Side-chain swaps in an antibody Fv against a Nocardioides nucleotidyl transferase domain protein

The target was a polymerase nucleotidyl transferase domain-containing protein from Nocardioides, possibly a single domain of it.

Target sequence: MTGKRARVLEPETFSGAGPRAEALLRHRDEVLDVVQSYGGRDVHVFGSVARGTDHDGSDIDLVFFEDRPVSLLASLWMHRQLNEILGASVDVFAAGELPPRTLDAIAPDAVLL

Starting Fv sequence: VH: EVQLQQSGTVLARPGTSVKMSCKASGYTSRYDEVHWVKQRPGQGLEWIGSIFPSINVINYKQKFKGKAKLTAVTSASTAYMEVNSLTNEDSAVYYCTRLDVLTQVDYWGQGTLVTVSA VL: DIQMTQTTSSLSASLGDRVTIGCRASQDVDIDLNWYQQKPDGAVRLLIYYADKLASGVPSRFSGSGSGTHFSLTISNLEQEDIGTYFCHQDYSTVATFGSGTKLEIK

Co-folded model of the target and the binder:
Amino acid sequence: MTGKRARVLEPETFSGAGPRAEALLRHRDEVLDVVQSYGGRDVHVFGSVARGTDHDGSDIDLVFFEDRPVSLLASLWMHRQLNEILGASVDVFAAGELPPRTLDAIAPDAVLL
Amino acid sequence: EVQLQQSGTVLARPGTSVKMSCKASGYTSRYDEVHWVKQRPGQGLEWIGSIFPSINVINYKQKFKGKAKLTAVTSASTAYMEVNSLTNEDSAVYYCTRLDVLTQVDYWGQGTLVTVSA
Amino acid sequence: DIQMTQTTSSLSASLGDRVTIGCRASQDVDIDLNWYQQKPDGAVRLLIYYADKLASGVPSRFSGSGSGTHFSLTISNLEQEDIGTYFCHQDYSTVATFGSGTKLEIK
């Protein structure tokens, strides 16, 4: 038994109007494809983009769910690819690598992409 | 290897503030959560709070809300804690600690000794 | 806040002994229970995470068990280097807490 906990976030329709939200929506399928290629699923947006308060300097904060750990190299490549696709600073996290309390802290804002 | 280097010993007067630092060197990741722990002489470990700069999450134990302030400068890999309105009860060693979630290796700073005396 | 209780404040044992240190949470913390060791010189390290997972570099003579509200740390074949204070720690809540500690001395 791994002891690793996965938490299911409640899905909500992502709708944002800021510049990062627009970039994310424009490239939605590409983002989902990259995450899926590394074994991830159920990509959620959180932070300022999910709250609708993003501006030109905002990070895009993403969390995805995985059935098995994502390697360090895969994580670095995913991060680089997403930054390139979105033209912005992207922080992408595997849910299984976040403490459960951190997932609880971001859950109120998290929205399914 | 990751090392956490904390700022040096502070001798302080009651009623003043101290700001201490915790700098990470070596490999660091975007899983950059830092925790702060207080230990008074002869006492156990007491969790103060945590800051996860990459996702803007900060948590405090209730007794430290308004007493301690956690900040970070991600580009410098440095976390800070400021403790205000110092009293003798604040005389302690303060540790910063960080877990590398990918390797499951924890790192502790060497501690910052704060002595508050009249 | 979740209270973590270590009813034994100190233990004295002989080299080669098996010792068990208990920890109880005031509410269910699932498996989000960690064990830390503090050496006499003040150095602290993680021993066990998620109740029973051995942290990197920690000897296999350390083991953890439990879930919910009752947890234990077991040290088999006690060695001189095991002198120190052992703390349980929960990070289930957004406010983490440590137990009061159990000091281990070698006879």

The target site comprised strand residues Asp61, Asp91, Val92 and Phe93, helical residues Glu97, Pro100, Arg101, Thr102, Ala105 and Ile106, and loop residues Phe46, Asp59, Leu98 and Pro99. Numbering ran sequentially along each chain, without an antibody scheme. All structures and binding outcomes were computed predictions, and none was measured. Each candidate was built on and compared with the baseline, the best design up to that point.

1. The first candidate combined heavy Arg30Ser in CDR-H1, heavy Phe52Lys in CDR-H2 and light Tyr92Leu in CDR-L3. The starting Fv could not be placed reliably on the target, so the old residues had no assignable partners. The candidate scored below the baseline and was dropped. Its own placement was also uncertain, leaving no structural explanation.

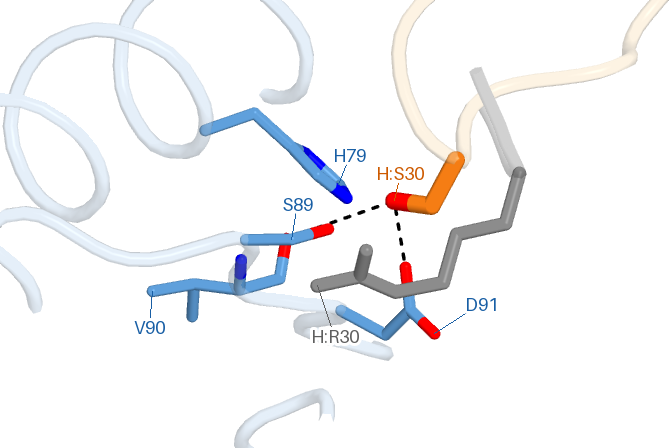
Heavy Arg30Ser is shown near target His79 and Asp91, with the old binder laid onto the new pose, the old side chain gray, the new one orange and target residues blue. In every panel, a dashed line is a polar contact in that particular model; a bond that most other predictions lack is treated as absent in the text.

2. Light Asp91Trp replaced a small CDR-L3 acid, whose contacts were unknown, with a large aromatic. Predicted binding was weaker, and the aspartate stayed. No dependable pose emerged to show why.

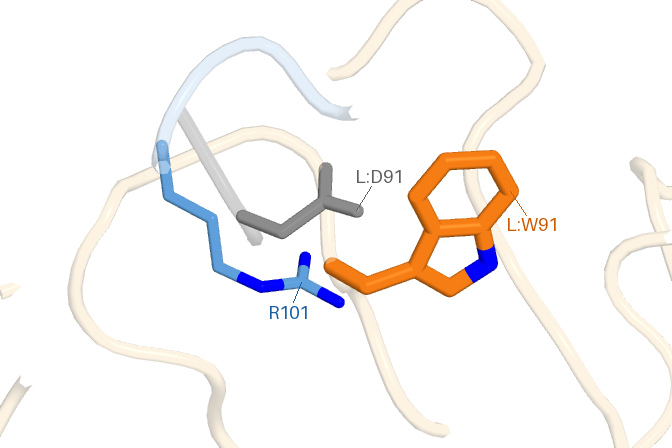
Light Asp91Trp is shown beside target Arg101.

3. Heavy Ser50Glu and Ile55Trp in CDR-H2 were joined by light Ser93Asp in CDR-L3, again at positions without established contacts. This candidate was predicted to bind worse and was set aside. Its docking remained unresolved, and the effects of the added acids and added bulk could not be separated.

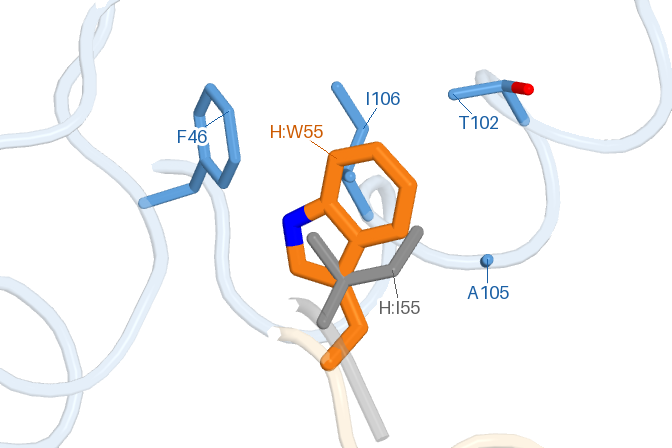
Heavy Ile55Trp is shown among target Phe46, Thr102, Ala105 and Ile106, with the old binder laid onto the new pose.

4. Heavy Arg30Met exchanged a charged CDR-H1 residue, with no defined partners, for a flexible nonpolar one. The swap was predicted to strengthen binding and became the baseline. The Fv now took a definite pose, with heavy Met30 against target His79, Asp91 and Phe93. Methionine probably fitted beside these rings without the cost of partly burying arginine's broad charged tip.

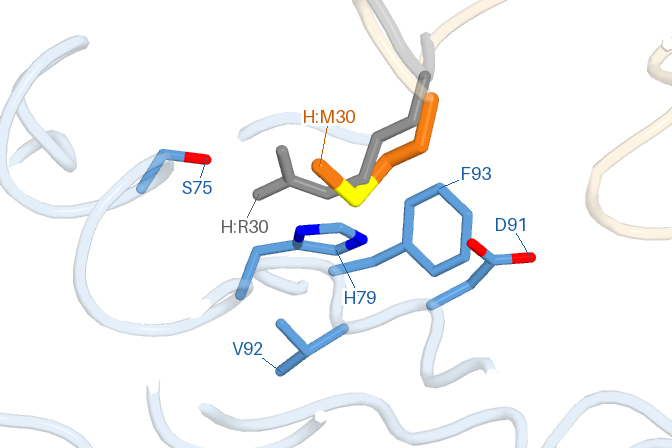
Heavy Arg30Met is shown with target His79, Asp91, Val92 and Phe93.

5. Heavy Phe52Ile, Ile55Leu and Leu102Arg came together. Heavy Phe52 and Ile55 had both rested on target Phe93, Leu98 and Thr102, with Ile55 also reaching target Phe46, while heavy Leu102 in CDR-H3 had met target Leu72. Predicted binding was far weaker, so the baseline held. The pose became unreliable, perhaps because the swaps reshaped a fitted hydrophobic cluster and put a charge against a leucine, though no single swap could be blamed.

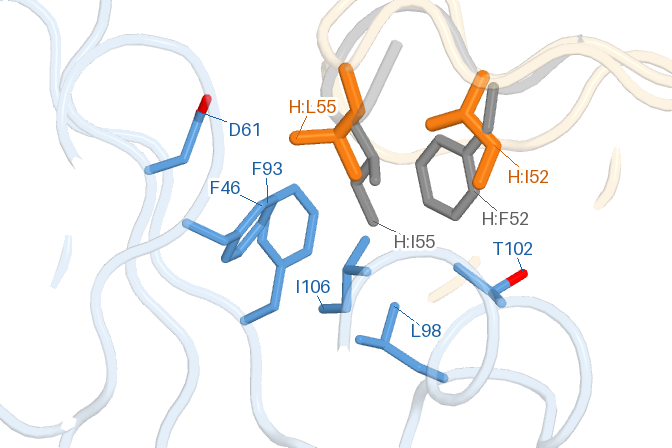
Heavy Ile55Leu and Phe52Ile are shown near target Phe46, Phe93, Leu98 and Thr102, with the variant laid onto the earlier design's pose.

6. Heavy Met30Lys altered the residue lying against target His79, Asp91 and Phe93. It scored below the baseline and was not kept. The Fv no longer docked convincingly, which suggested that, in this background, the patch accommodated a neutral side chain more readily than a charged one of similar shape.

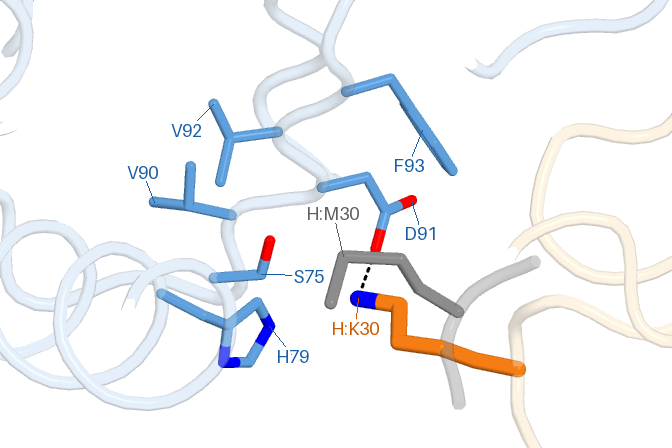
Heavy Met30Lys is shown with target Ser75, His79, Asp91 and Phe93.

7. This candidate carried heavy Phe52Leu, heavy Val101Ile and light Tyr50Pro. Heavy Phe52 had covered target Phe93, Leu98 and Thr102, heavy Val101 in CDR-H3 had grazed target Glu97, and light Tyr50 in CDR-L2 had leaned on target Lys4. The set was predicted to diminish binding and was discarded. No trustworthy pose remained. Losing two aromatic surfaces, or constraining CDR-L2 with proline, may have contributed.

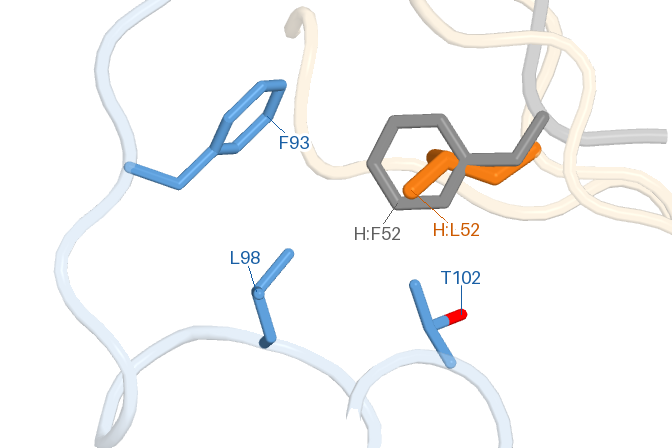
Heavy Phe52Leu is shown with target Phe93, Leu98 and Thr102.

8. Light Thr94Tyr changed a CDR-L3 residue that had only brushed target Arg101. The candidate was predicted to bind far worse, and threonine was retained. The complex lost its defined arrangement, possibly because the ring needed more room than was available beside the target helix.

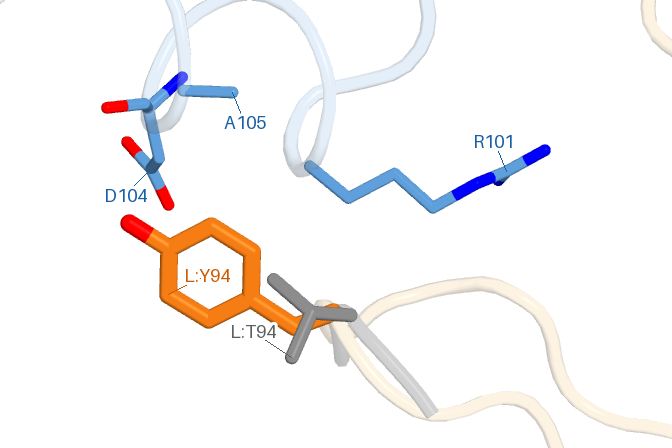
Light Thr94Tyr is shown with target Arg101, Asp104 and Ala105.

9. Heavy Ser54Val replaced a small polar CDR-H2 residue that had touched target Phe93. Predicted binding was stronger, and the swap was carried forward. Valine met the same ring, plausibly as a better nonpolar partner. Nearby, heavy Glu33 and Phe52 gained contact with target Pro99, and heavy Val57 with target Thr102. Heavy His35 lost its hydrogen bond to target Arg101, and heavy Ile55 left target Leu98 and Thr102, so the benefit may have involved a wider resettling.

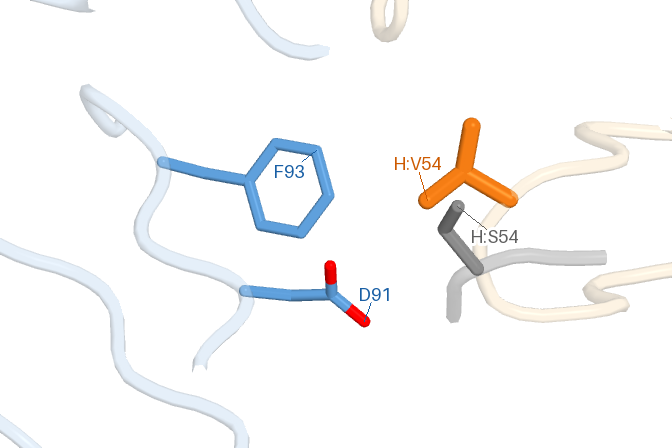
Heavy Ser54Val is shown with target Asp91 and Phe93.

10. Heavy Phe52Met and Val57Leu were combined with light Asp32Tyr. Heavy Phe52 had contacted target Phe93, Leu98, Pro99 and Thr102, heavy Val57 had met target Thr102 and Ala105, and light Asp32 in CDR-L1 had formed a salt bridge with target Arg5. The trio scored above the baseline and replaced it. Heavy Met52 kept only target Phe93, heavy Leu57 kept target Ala105, and light Tyr32 lay against target Pro100. Heavy Val101 reached target Pro99, and light Asp91 gained a backbone hydrogen bond to target Arg101, while heavy Glu33, Val54 and Asn59 lost their packing against target Pro99, Phe93 and Arg101, respectively. Aromatic rings pair well with proline, which may have helped, but no swap was tested alone.

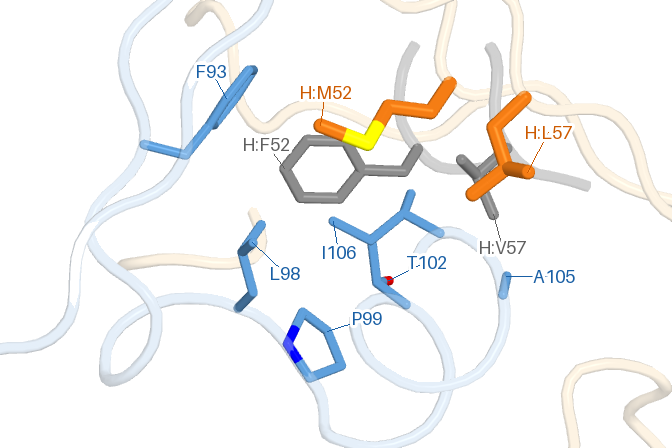
Heavy Phe52Met and Val57Leu are shown with target Phe93, Leu98, Pro99, Thr102 and Ala105.

11. Light Thr94Ile removed the hydroxyl from a residue resting on target Arg101. Predicted binding was essentially unchanged, and the baseline stood. Isoleucine touched target Asp104 and Ala105 instead, and heavy Glu33 gained a hydrogen bond to target Thr102. The gains and the loss apparently balanced out.

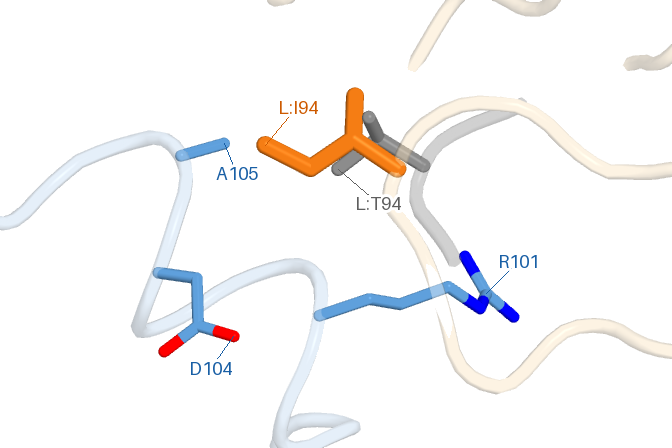
Light Thr94Ile is shown with target Arg101, Asp104 and Ala105.

12. Heavy Asp106Glu lengthened a CDR-H3 acid that had no persistent contact with the target. The candidate scored about level with the baseline and was not adopted. Glutamate likewise found no steady partner, which probably explained the small effect. Light Tyr32 gained a hydrogen bond to the backbone of target Gly3, and light Tyr92 engaged target Arg5 through packing and a backbone hydrogen bond, without evident benefit.

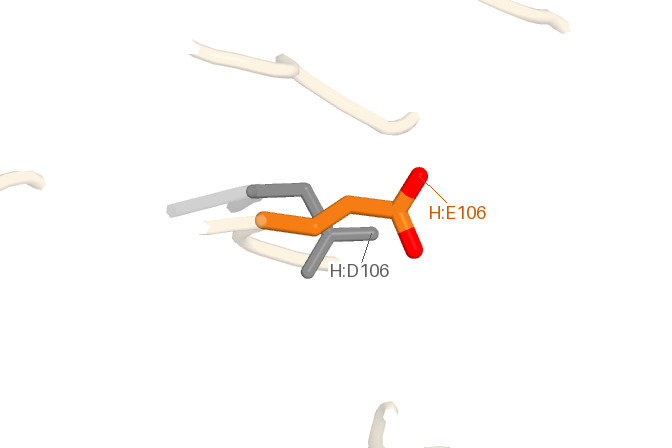
Heavy Asp106Glu is shown with no target residue near enough to draw.

13. Heavy Met30Lys was paired with heavy Val105Glu. The methionine had sat against target His79, Asp91 and Phe93, whereas the valine, in CDR-H3, had no lasting target contact. Together the swaps were predicted to boost binding, and both entered the baseline. Heavy Lys30 lay along target Phe93 and hydrogen-bonded to the backbone of target Val92, while heavy Glu105 had no steady partner. Heavy Tyr31 gained a hydrogen bond to target Glu97, giving up one to the backbone of target Ala94 and its contact with target Leu98. Lysine seemed to offer methionine-like packing plus a polar anchor. Since it had scored lower in candidate 6, however, the gain presumably depended on heavy Glu105, the intervening swaps, or both.

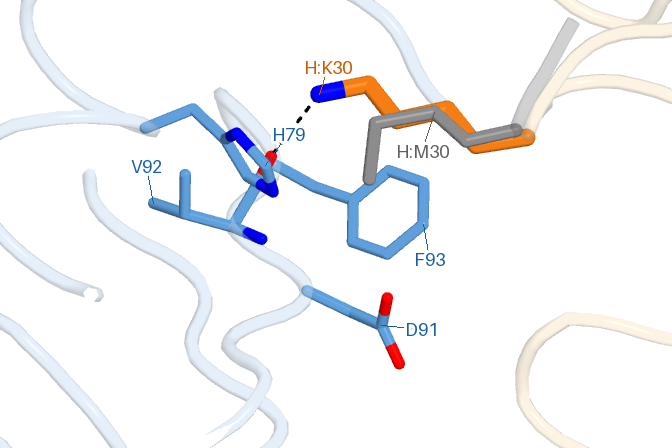
Heavy Met30Lys is shown with target His79, Asp91, Val92 and Phe93.

14. Light Thr94Ile was applied to the updated baseline, where threonine still rested on target Arg101. It scored far below that baseline and was dropped. Isoleucine contacted target Arg101, Asp104 and Ala105, light Tyr92 gained target Pro100, and heavy Val54 lost target Asp91. These shifts did not explain so large a fall. Set beside candidate 11, the result suggested that tolerance for a swap depended on the surrounding sequence.

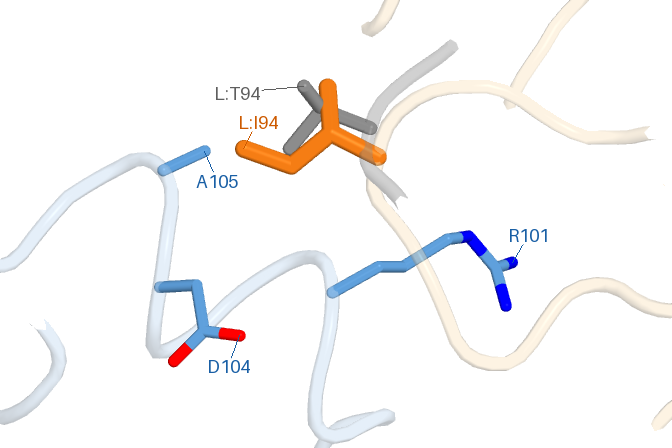
Light Thr94Ile is shown beside target Arg101, Asp104 and Ala105.

15. Heavy Glu33Tyr replaced the CDR-H1 acid that had formed a salt bridge with target Arg101. The swap was predicted to weaken binding greatly, and glutamate stayed. No credible pose was found. Tyrosine could not supply the complementary charge, and its bulk may also have crowded the arginine.

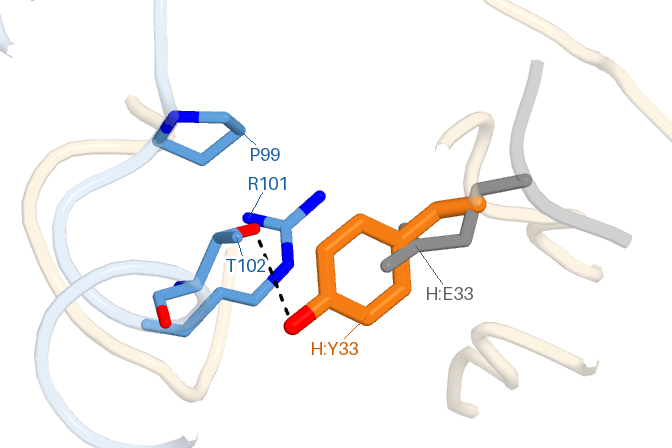
Heavy Glu33Tyr is shown with target Pro99, Arg101 and Thr102.

16. Heavy Glu33Ser accompanied light Asp91Tyr and Tyr92Trp. Both acids had made salt bridges with target Arg101, which light Tyr92 had only skimmed. The candidate was predicted to bind much worse and was rejected. Its placement was indeterminate. Removing both charge partners of the arginine was the likely cause, although added bulk in CDR-L3 could also have mattered.

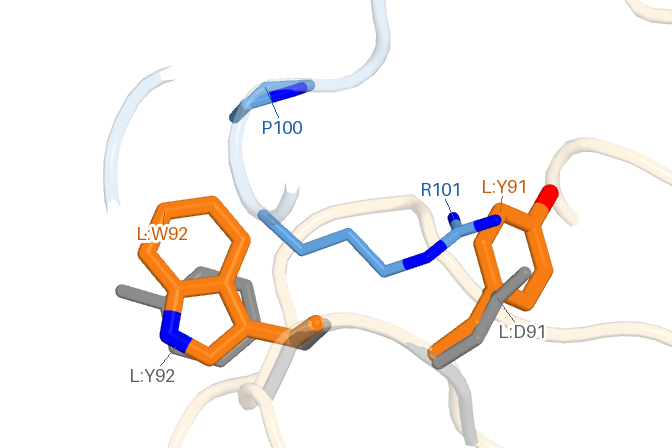
Light Tyr92Trp and Asp91Tyr are shown near target Pro100 and Arg101, with the variant laid onto the earlier design's pose.

17. Light Tyr92Glu and Thr94Lys introduced opposite charges into CDR-L3. The tyrosine had made glancing contact with target Arg101, and the threonine had pressed against it. Predicted binding was much weaker, and the baseline was kept. The pose could not be resolved. Lysine may have repelled or crowded the arginine, but its effect was inseparable from that of replacing the tyrosine.

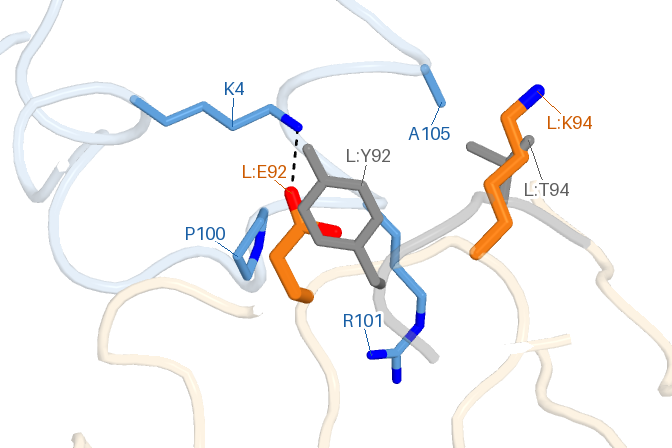
Light Tyr92Glu and Thr94Lys are shown with target Lys4, Pro100, Arg101 and Ala105.

The best design was candidate 13, which had a confidently modelled interface and was predicted to bind far better than the start. It differed from the starting Fv by heavy Arg30Lys, Phe52Met, Ser54Val, Val57Leu and Val105Glu, and by light Asp32Tyr.

Final Fv sequence: VH: EVQLQQSGTVLARPGTSVKMSCKASGYTSKYDEVHWVKQRPGQGLEWIGSIMPVINLINYKQKFKGKAKLTAVTSASTAYMEVNSLTNEDSAVYYCTRLDVLTQEDYWGQGTLVTVSA VL: DIQMTQTTSSLSASLGDRVTIGCRASQDVDIYLNWYQQKPDGAVRLLIYYADKLASGVPSRFSGSGSGTHFSLTISNLEQEDIGTYFCHQDYSTVATFGSGTKLEIK

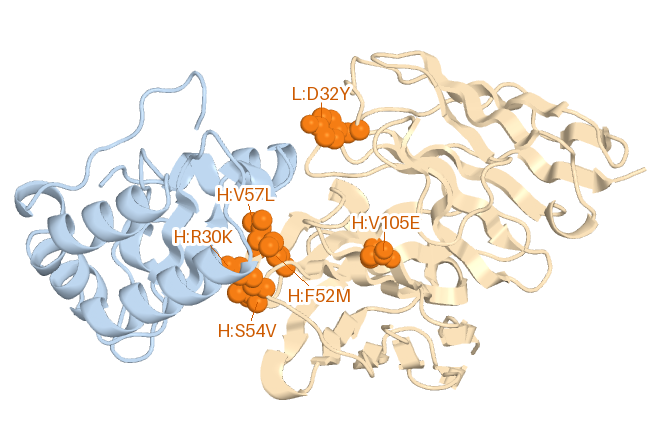
The whole final complex is shown with the target pale blue, the binder pale orange and the side chains that differ from the start as orange spheres.

The predictions favored a largely nonpolar cover for target Phe93, supplied by heavy Tyr31, Met52, Ile55 and the carbon chain of Lys30. Heavy position 30 suited a long, unbranched side chain: methionine, or lysine in the later background with heavy Glu105. Hydrogen bonds from heavy Lys30 to the target Val92 backbone and from heavy Tyr31 to target Glu97 edged this patch. Around it, aliphatic heavy Val54, Ile55, Leu57, Val101 and Leu102 met target Asp91, Phe46, Ala105, Pro99 and Glu97, respectively, and the ring of light Tyr32 covered target Pro100.

At target Arg101, the predictions favored acids at heavy position 33 and light position 91, with a small threonine at light position 94. They disfavored replacing those acids with aromatics, and larger residues at light position 94 were neutral at best. Combinations placing lysine, isoleucine or leucine at heavy position 52 also scored lower, though those swaps were never isolated. Extra contacts alone were a poor reason to keep a swap, as was its showing in an earlier background.